# Designing a minibinder against a plasmid stabilization system protein

The target is a plasmid stabilization system protein from Aquisphaera giovannonii.

Target sequence: MSVSRRSPAYQIDGRVSIALDALDERQRRAVGAMIANRDRFLESTSDPSRIRKISRTRPLYALEAPDGLRVIYSHVGDEIVVMDLMHQATLDQFRRKTSLPNDRRVKGEEIHQEVS

Starting binder sequence: MKSIKELLYELLDEVSSVFPSKEVFEEMKISFEKAADSLIKKLDDKEEIYVEARLHLRDVIFDYKKNQ

Predicted structure:
């Protein structure tokens, strides 16, 4: 059933524009190149050590990006949506509290279910 | 170490200048606080709560700007 209606396989959510506007020009270019299209984005997600699953209930992930940034995205089936940007320092606050011996177990979890 | 509520209010402070009036900002703030409270009740992981609340806040701002 594929289809008369074609869903985009790659989208950048409108809220990302707000996050990009907060970056300096160099950071904006670096992140922009990384998320420019599906092929560029998938190059980065091919290394599972750069990916962290954020939500237990939704398919949300954080992808490591240059200059201490993380790209928040969703991946369901073939569809990828880039949703937001965050600083690694912000997320590290939570890791200091939850980074007791569990870090090894967390690294062993499935990070990405549908890497093509 | 900051509490989840302290972190969420810092998010609100970061975006306060987006809104042209105190009245609009206060309406958004009340809505955000309700959403954040719902997330805190549903979820038990601070990072997950923060990310979800931030996604919500950014979505609200984008919708506000789109509808100006």
């Amino acid at each position: 059933m594929s289809v008369s209606r074609r869903s985009p396989a790659y989208q950048i959510d409108g809220r990302v524009s707000i996050a990009l506007d907060a970056l300096d020009e160099r950071q904006r270019r670096a992140v922009g190149a990384m998320i420019a299209n599906r092929d560029r984005f998938l190059e980065s997600t091919s290394d599972p050590s750069r990916i962290r699953k954020i939500s237990r209930t939704r398919p949300l992930y954080a992808l490591e990006a240059p200059d201490g940034l993380r790209v928040i995205y969703s991946h369901v089936g073939d569809e990828i949506v880039v949703m937001d940007l965050m600083h690694q320092a912000t997320l590290d606050q939570f890791r200091r509290k939850t980074s007791l011996p569990n870090d090894r177990r967390v690294k062993g979890e499935e990070i990405h279910q549908e890497v093509s | 170490m900051k509490s989840i509520k302290e972190l969420l209010y810092e998010l609100l402070d970061e975006v306060s200048s987006v809104f042209p009036s105190k009245e609009v900002f206060e309406e958004m703030k009340i809505s955000f606080e309700k959403a954040a409270d719902s997330l805190i009740k549903k979820l038990d992981d601070k990072e997950e709560i923060y990310v979800e609340a931030r996604l919500h806040l950014r979505d609200v701002i984008f919708d506000y700007k789109k509808n100006q």

All structures and binding outcomes described here are computational predictions, and none comes from an assay.

## Helix 3 opposite target R52, R58 and F94

The first variant combines the binder swaps E47I, E48D and E52D, and is expected to be a much weaker binder than its parent, the starting design. All three sites lie on helix 3. In the parent, E47 forms a salt bridge with target R52 and rests against I54, L91 and F94. Binder E48 hydrogen-bonds to target S55 and the backbone of R56, while binder E52 pairs with target R58. The variant has no reliable bound pose. Isoleucine removes a charge and each aspartate shortens a side chain's reach, but these effects cannot be separated.

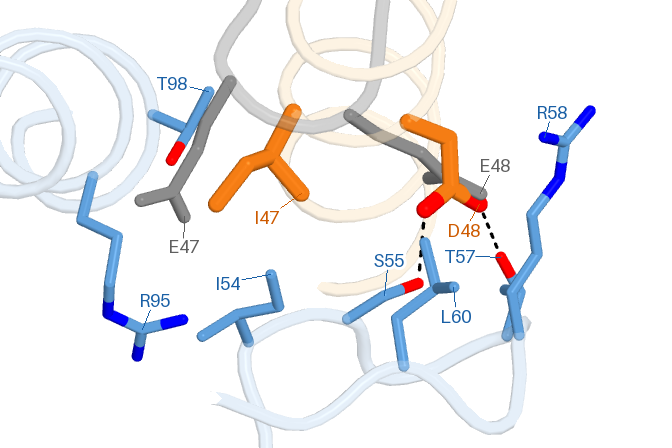
Binder swaps E48D and E47I near target I54, S55 and R58, with old side chains in gray, new ones in orange and target residues in blue. The close-ups each come from a single predicted structure, whose polar contacts are dashed; some don't hold up in repeat predictions, and the text doesn't count them.

With K2S, E47L and L55R, the expectation is a much weaker binder. Binder K2, in the N-terminal loop, only grazes target Q93, whereas L55 on helix 3 nestles against target R15, L60, M83 and D84. No dependable placement emerges for the variant. Leucine cannot keep the salt bridge of E47, and arginine brings a positive charge close to target R15, so either could be responsible.

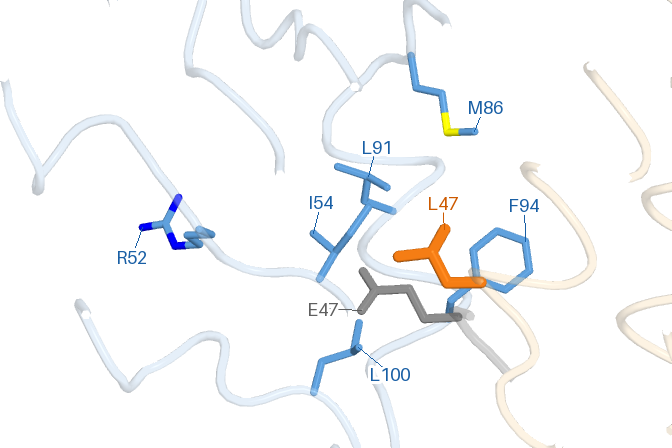
Binder swap E47L with target R52, I54, L91 and F94.

The swaps M1Y, E47R and E52R give a variant expected to bind far more weakly. In the parent, M1 lies against target K97, and the two glutamates pair with target R52 and R58. Reversing both charges plausibly turns attraction into repulsion, although the variant's pose is too uncertain to show it.

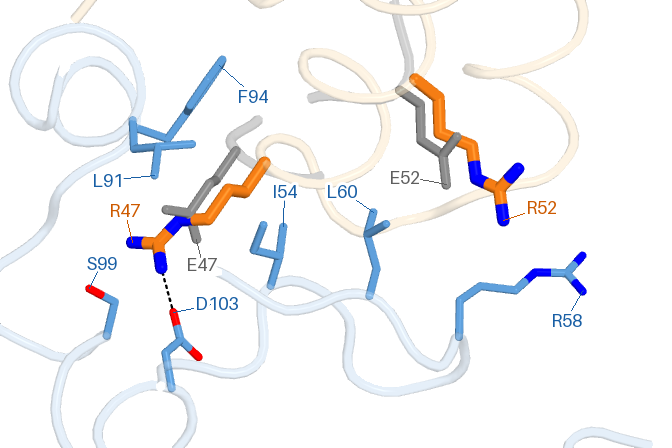
Binder swaps E47R and E52R with target I54, R58, L91 and F94.

Y50F alone is expected to make a weaker binder. The parent's tyrosine, on helix 3, lies against target M86, T90 and F94. Phenylalanine keeps the ring and loses only the hydroxyl, yet the binder is no longer placed with confidence. No hydrogen bond is seen from that hydroxyl, so the contacts leave the loss unexplained.

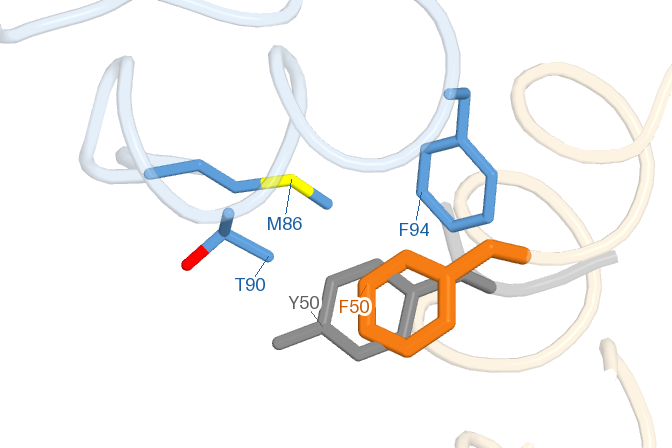
Binder swap Y50F with target M86, T90 and F94.

Made on its own, E47L is expected to yield a much weaker binder. Leucine might seem suited to target I54, L91 and F94, but the model finds no convincing pose. This isolated swap suggests that nonpolar contact cannot substitute for the salt bridge between the glutamate and target R52.

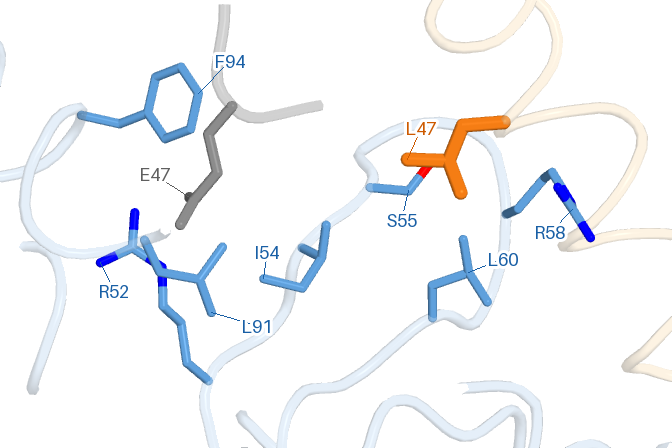
Binder swap E47L near target R52, I54 and F94, with the variant laid onto the earlier design's pose.

## The middle of helix 3 and the target strand around D84

A variant carrying K2R, L7M and R54P is expected to be a far weaker binder. In the parent, L7 on helix 1 touches target F94. Binder R54 forms a salt bridge with target D84, hydrogen-bonds to the backbone of L85 and lies against M86. The variant's pose is unresolved. Proline is the likeliest cause, since it offers neither polar interaction and tends to break helices, but it is not tested alone.

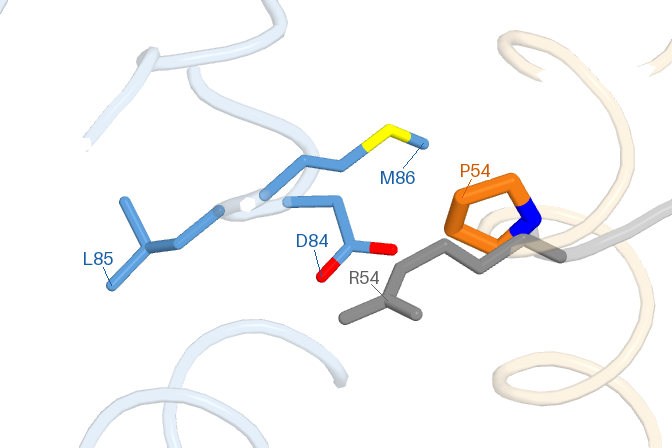
Binder swap R54P near target D84, L85 and M86, with the variant laid onto the earlier design's pose.

For the single swap L55V, the expected result is much weaker binding. The parent's leucine reaches target R15, L60, M83 and D84, and its backbone hydrogen-bonds to R15. With valine, no trustworthy pose remains. A shorter side chain that branches next to the backbone probably fills this site poorly, and it is also less suited to a helix.

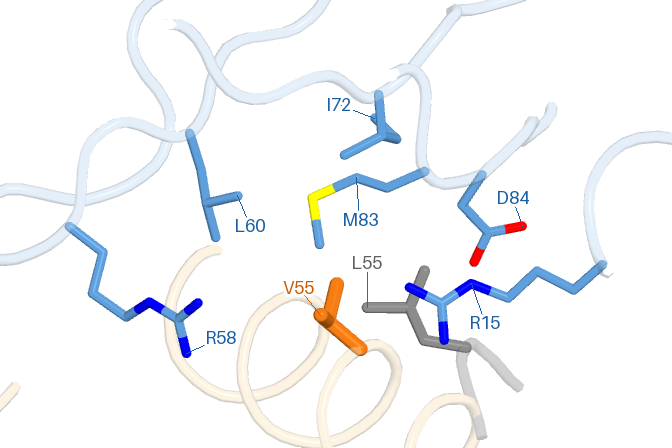
Binder swap L55V with target R15, L60, M83 and D84.

R54Q produces what is expected to be a much stronger binder. Glutamine replaces the salt bridge to target D84 with a hydrogen bond, while keeping the bond to the L85 backbone and the contact with M86. Binder R58, one helical turn along, gains its own hydrogen bond to that backbone. One reading is that two neighboring arginines crowd each other at D84, and that a smaller, neutral amide relieves the crowding while still reaching the strand. This variant becomes the parent.

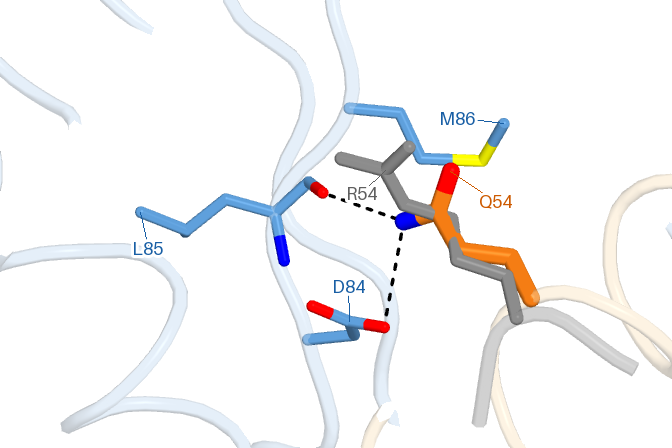
Binder swap R54Q with target D84, L85 and M86.

Adding K2M, L7A and R58H is expected to make a stronger binder. Where K2 has no steady contact, M2 brushes target Q93 and F94, and A7 still touches F94. Binder H58 keeps the arginine's contacts with target R15, I18, A19 and D84. It exchanges the D84 salt bridge for a hydrogen bond and gives up the bond to the L85 backbone. Binder F62 also gains contact with R15. Less positive charge beside target R15 may help, though no single swap can be credited. All three are carried forward with R54Q in the new parent.

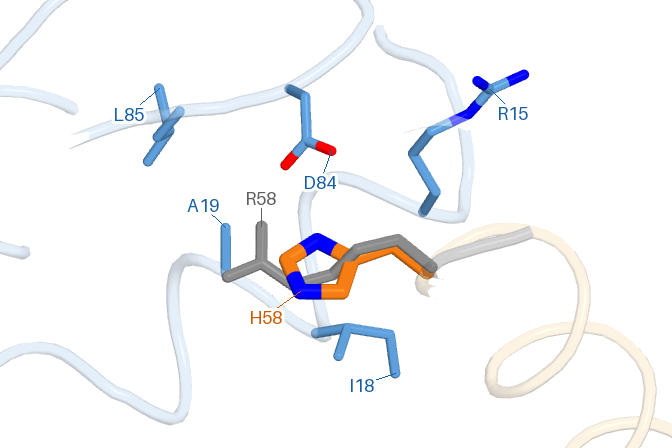
Binder swap R58H with target R15, I18, A19 and D84.

## Helix 3 across target F94, R58 and R15

The combination S3T, Y50F and L55M is expected to be a weaker binder than this parent. Binder position 3, in the N-terminal loop, trades a glancing contact with target F94 for one with T98. F50 adds target L91 to the tyrosine's contacts, and M55 keeps those of leucine. The pose shifts, bringing the binder's first two residues against target K97, T98 and S99. The contacts offer no clear cause for the decline, although it agrees with the earlier result for Y50F alone.

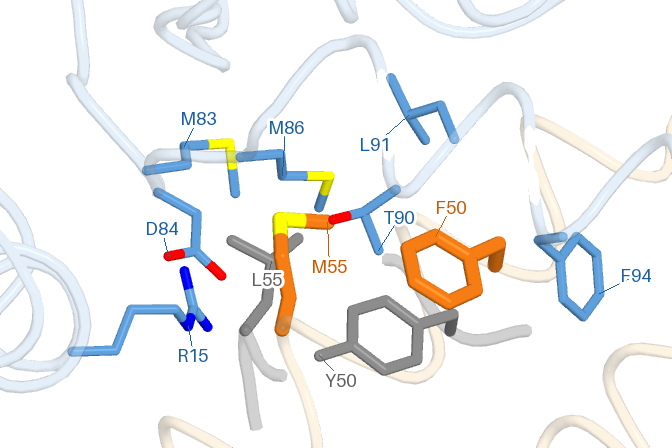
Binder swaps L55M and Y50F with target R15, M83, M86, T90 and F94.

When E47L is made in the current parent, a much weaker binder is expected. The glutamate here lies against target R52, I54 and F94 and retains its salt bridge with R52. With leucine, the pose is again uncertain, which suggests that the changes elsewhere have not made this charge pair dispensable.

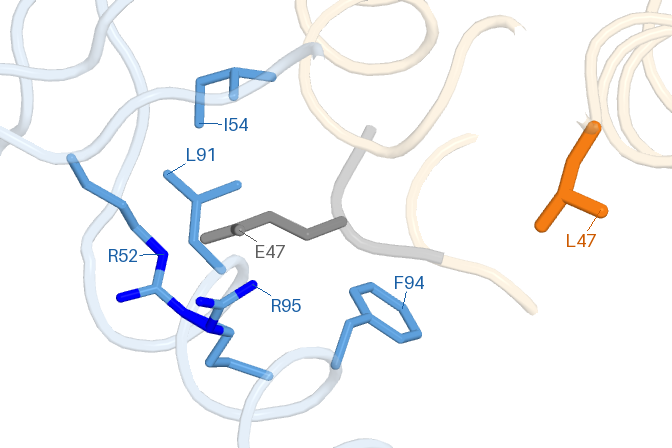
Binder swap E47L near target R52, I54 and F94, with the variant laid onto the earlier design's pose.

Together, E52K, L55I and F62Y are expected to weaken binding greatly. Binder K52 touches target L60 but puts a positive charge near target R58, where the glutamate forms a salt bridge. I55 loses leucine's contacts with L60 and M83 and the backbone hydrogen bond to R15. Y62 keeps phenylalanine's contacts with target G14, R15 and I18. The pose shifts, and binder Q54 loses its hydrogen bond to D84. Charge repulsion and poorer filling of the leucine site are both plausible causes.

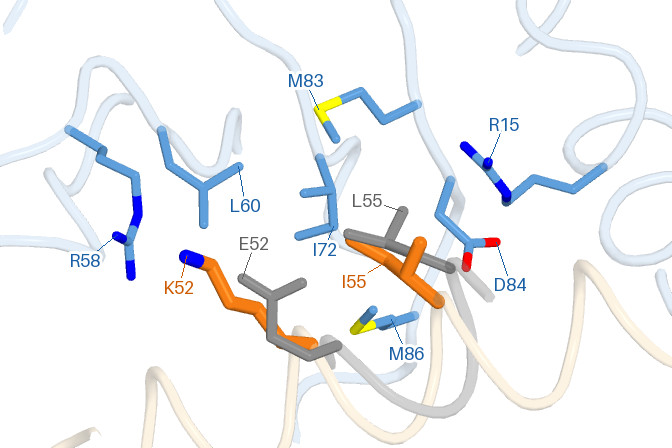
Binder swaps L55I and E52K with target R15, R58, L60 and M83.

## The end of helix 3 and the target helix from G14 to D21

The variant with L55M, D59E and F62L is expected to bind about as well as the parent, which is retained. M55 again preserves the contacts of leucine. Binder D59 lies against target R15 but near the like charge of D13, whereas E59 forms a salt bridge with R15. L62 touches only G14, losing R15 and I18. Elsewhere, binder Y50, V51 and K65 gain contact with target L91, I72 and I18, respectively. Gains and losses may cancel, and methionine appears tolerable at position 55 in this setting.

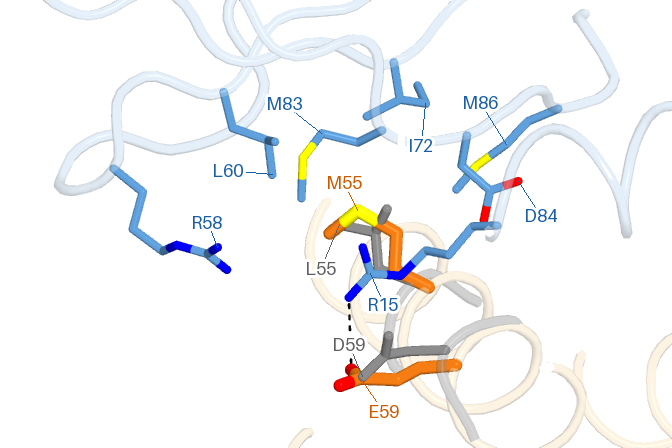
Binder swaps L55M and D59E with target R15, L60, M83 and D84.

A7N, E48Q and F62L make a variant that is expected to be a much weaker binder. N7 still touches target F94 and adds hydrogen bonds to T98 and the K97 backbone. Q48 keeps the glutamate's contacts with target I54 and S55, while L62 loses R15. The pose shifts, with helix 1 gaining contacts, including a salt bridge from binder E10 to target K97, as binder H58 loses A19. The contacts do not identify the cause, but they show that added polar bonds need not improve a prediction.

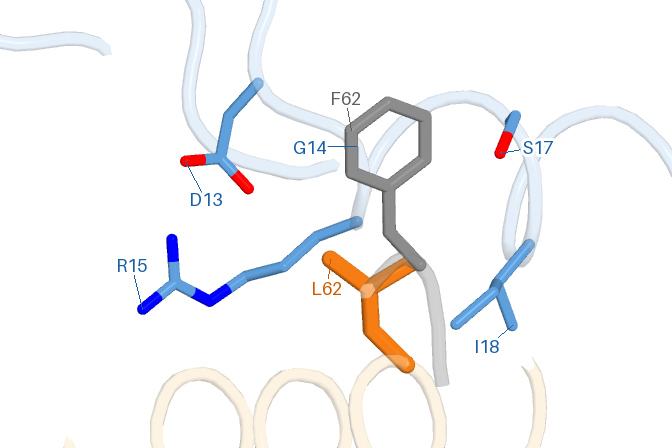
Binder swap F62L with target G14, R15 and I18.

K65R leaves the expected binding strength essentially unchanged, and the parent stays. Near the end of helix 3, both lysine and arginine form a salt bridge with target D21. Arginine also touches I18, without evident benefit, so either basic residue seems to serve.

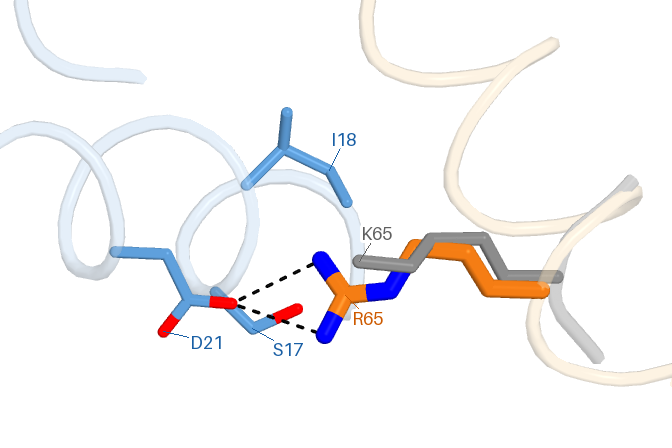
Binder swap K65R with target S17, I18 and D21.

## The polar and nonpolar contacts of helix 3

The single swap E52I is expected to give a weaker binder. Isoleucine still lies against target R58 but cannot form the glutamate's salt bridge. This suggests that the charge pairing matters beyond simple contact, in keeping with the earlier variants that carry a basic residue here.

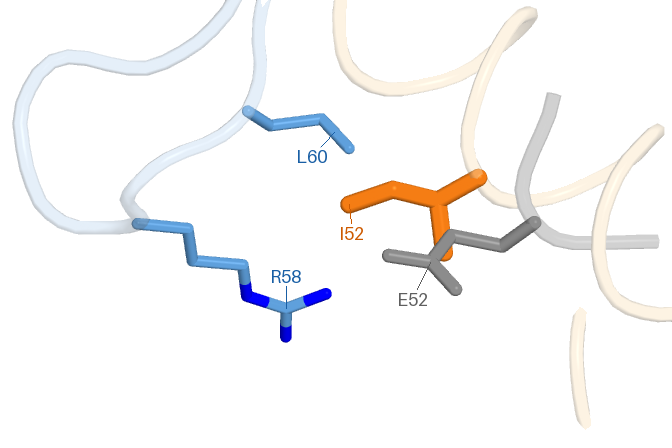
Binder swap E52I with target R58 and L60.

Weaker binding is expected from Y50F, Q54N and F62Y. F50 loses target M86 and gains L91, while Y62 keeps the contacts of phenylalanine. N54 still touches M86 but lacks glutamine's hydrogen bonds to D84 and the L85 backbone, probably because it is one methylene shorter. The pose shifts, with binder M2 meeting target K97 and binder L8 meeting F94. Because Y50F is unfavorable alone, the decline cannot be assigned to asparagine.

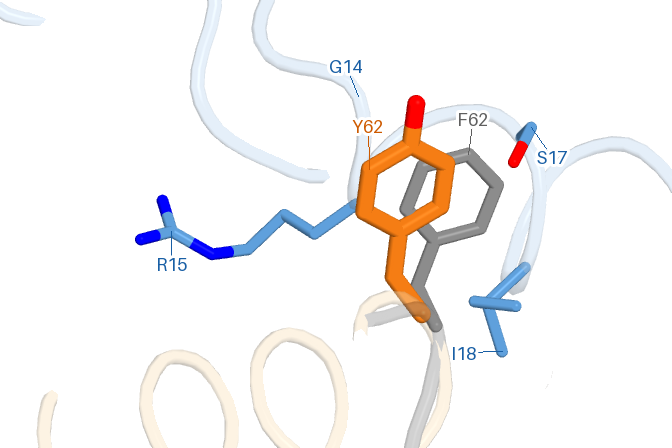
Binder swap F62Y near target G14, R15 and I18, with the old binder laid onto the new pose.

Combining D45Q, L55K and I61F is expected to leave a far weaker binder. In the parent, D45 in the loop before helix 3 only grazes target I54, and I61 rests on target I18. The variant has no well-defined pose. Lysine places a charge beside target R15 and the nonpolar L60 and M83, as arginine does in an earlier variant, and this is a plausible cause. The bulk of F61 may also contribute.

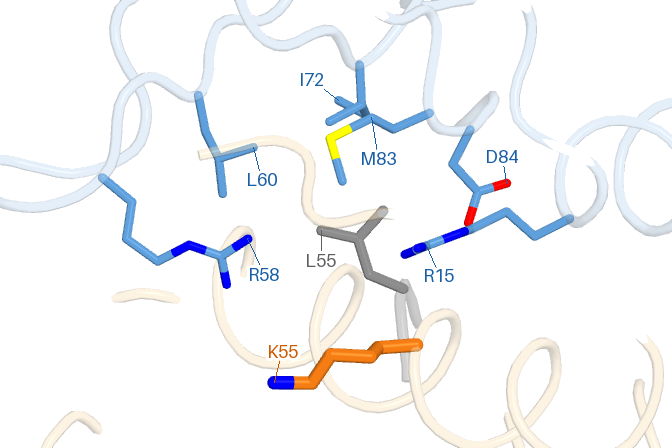
Binder swap L55K near target R15, L60 and M83, with the variant laid onto the earlier design's pose.

## The resulting interface

The best design carries K2M, L7A, R54Q and R58H. It is expected to be a much stronger binder than the starting design, and its interface is predicted with confidence.

Final binder sequence: MMSIKEALYELLDEVSSVFPSKEVFEEMKISFEKAADSLIKKLDDKEEIYVEAQLHLHDVIFDYKKNQ

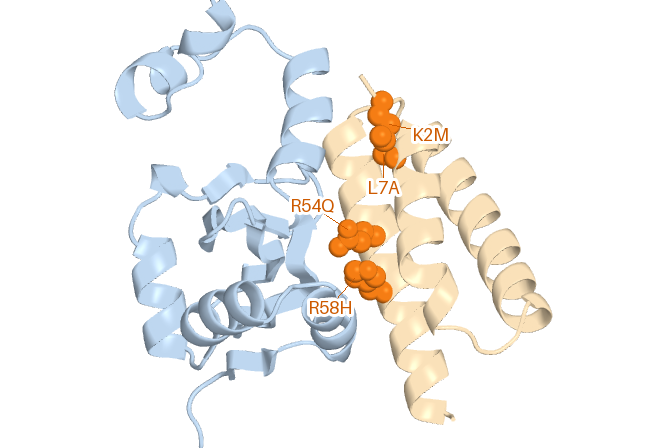
The whole final complex, with the target in pale blue, the binder in pale orange and the side chains that differ from the start as orange spheres.

The predictions favor a binder whose helix 3 carries most of the interface, while I4 and A7 of helix 1 join K46 and Y50 around target F94. They favor glutamates at binder positions 47 and 52, opposite target R52 and R58, and tyrosine over phenylalanine at 50. Toward target D84 and L85, position 54 does best with glutamine, which is neutral yet long enough to hydrogen-bond. Histidine at binder position 58 suits the same region, although its benefit is not isolated.

At binder position 55, facing target L60 and M83, the predictions favor leucine and may tolerate methionine. Binder I61 and F62 cover the target helix around I18, and either lysine or arginine at 65 pairs with target D21. The swaps to avoid, on these predictions, are nonpolar or basic residues at 47 and 52, valine at 55, and probably also isoleucine or a positive charge at 55 and proline at 54.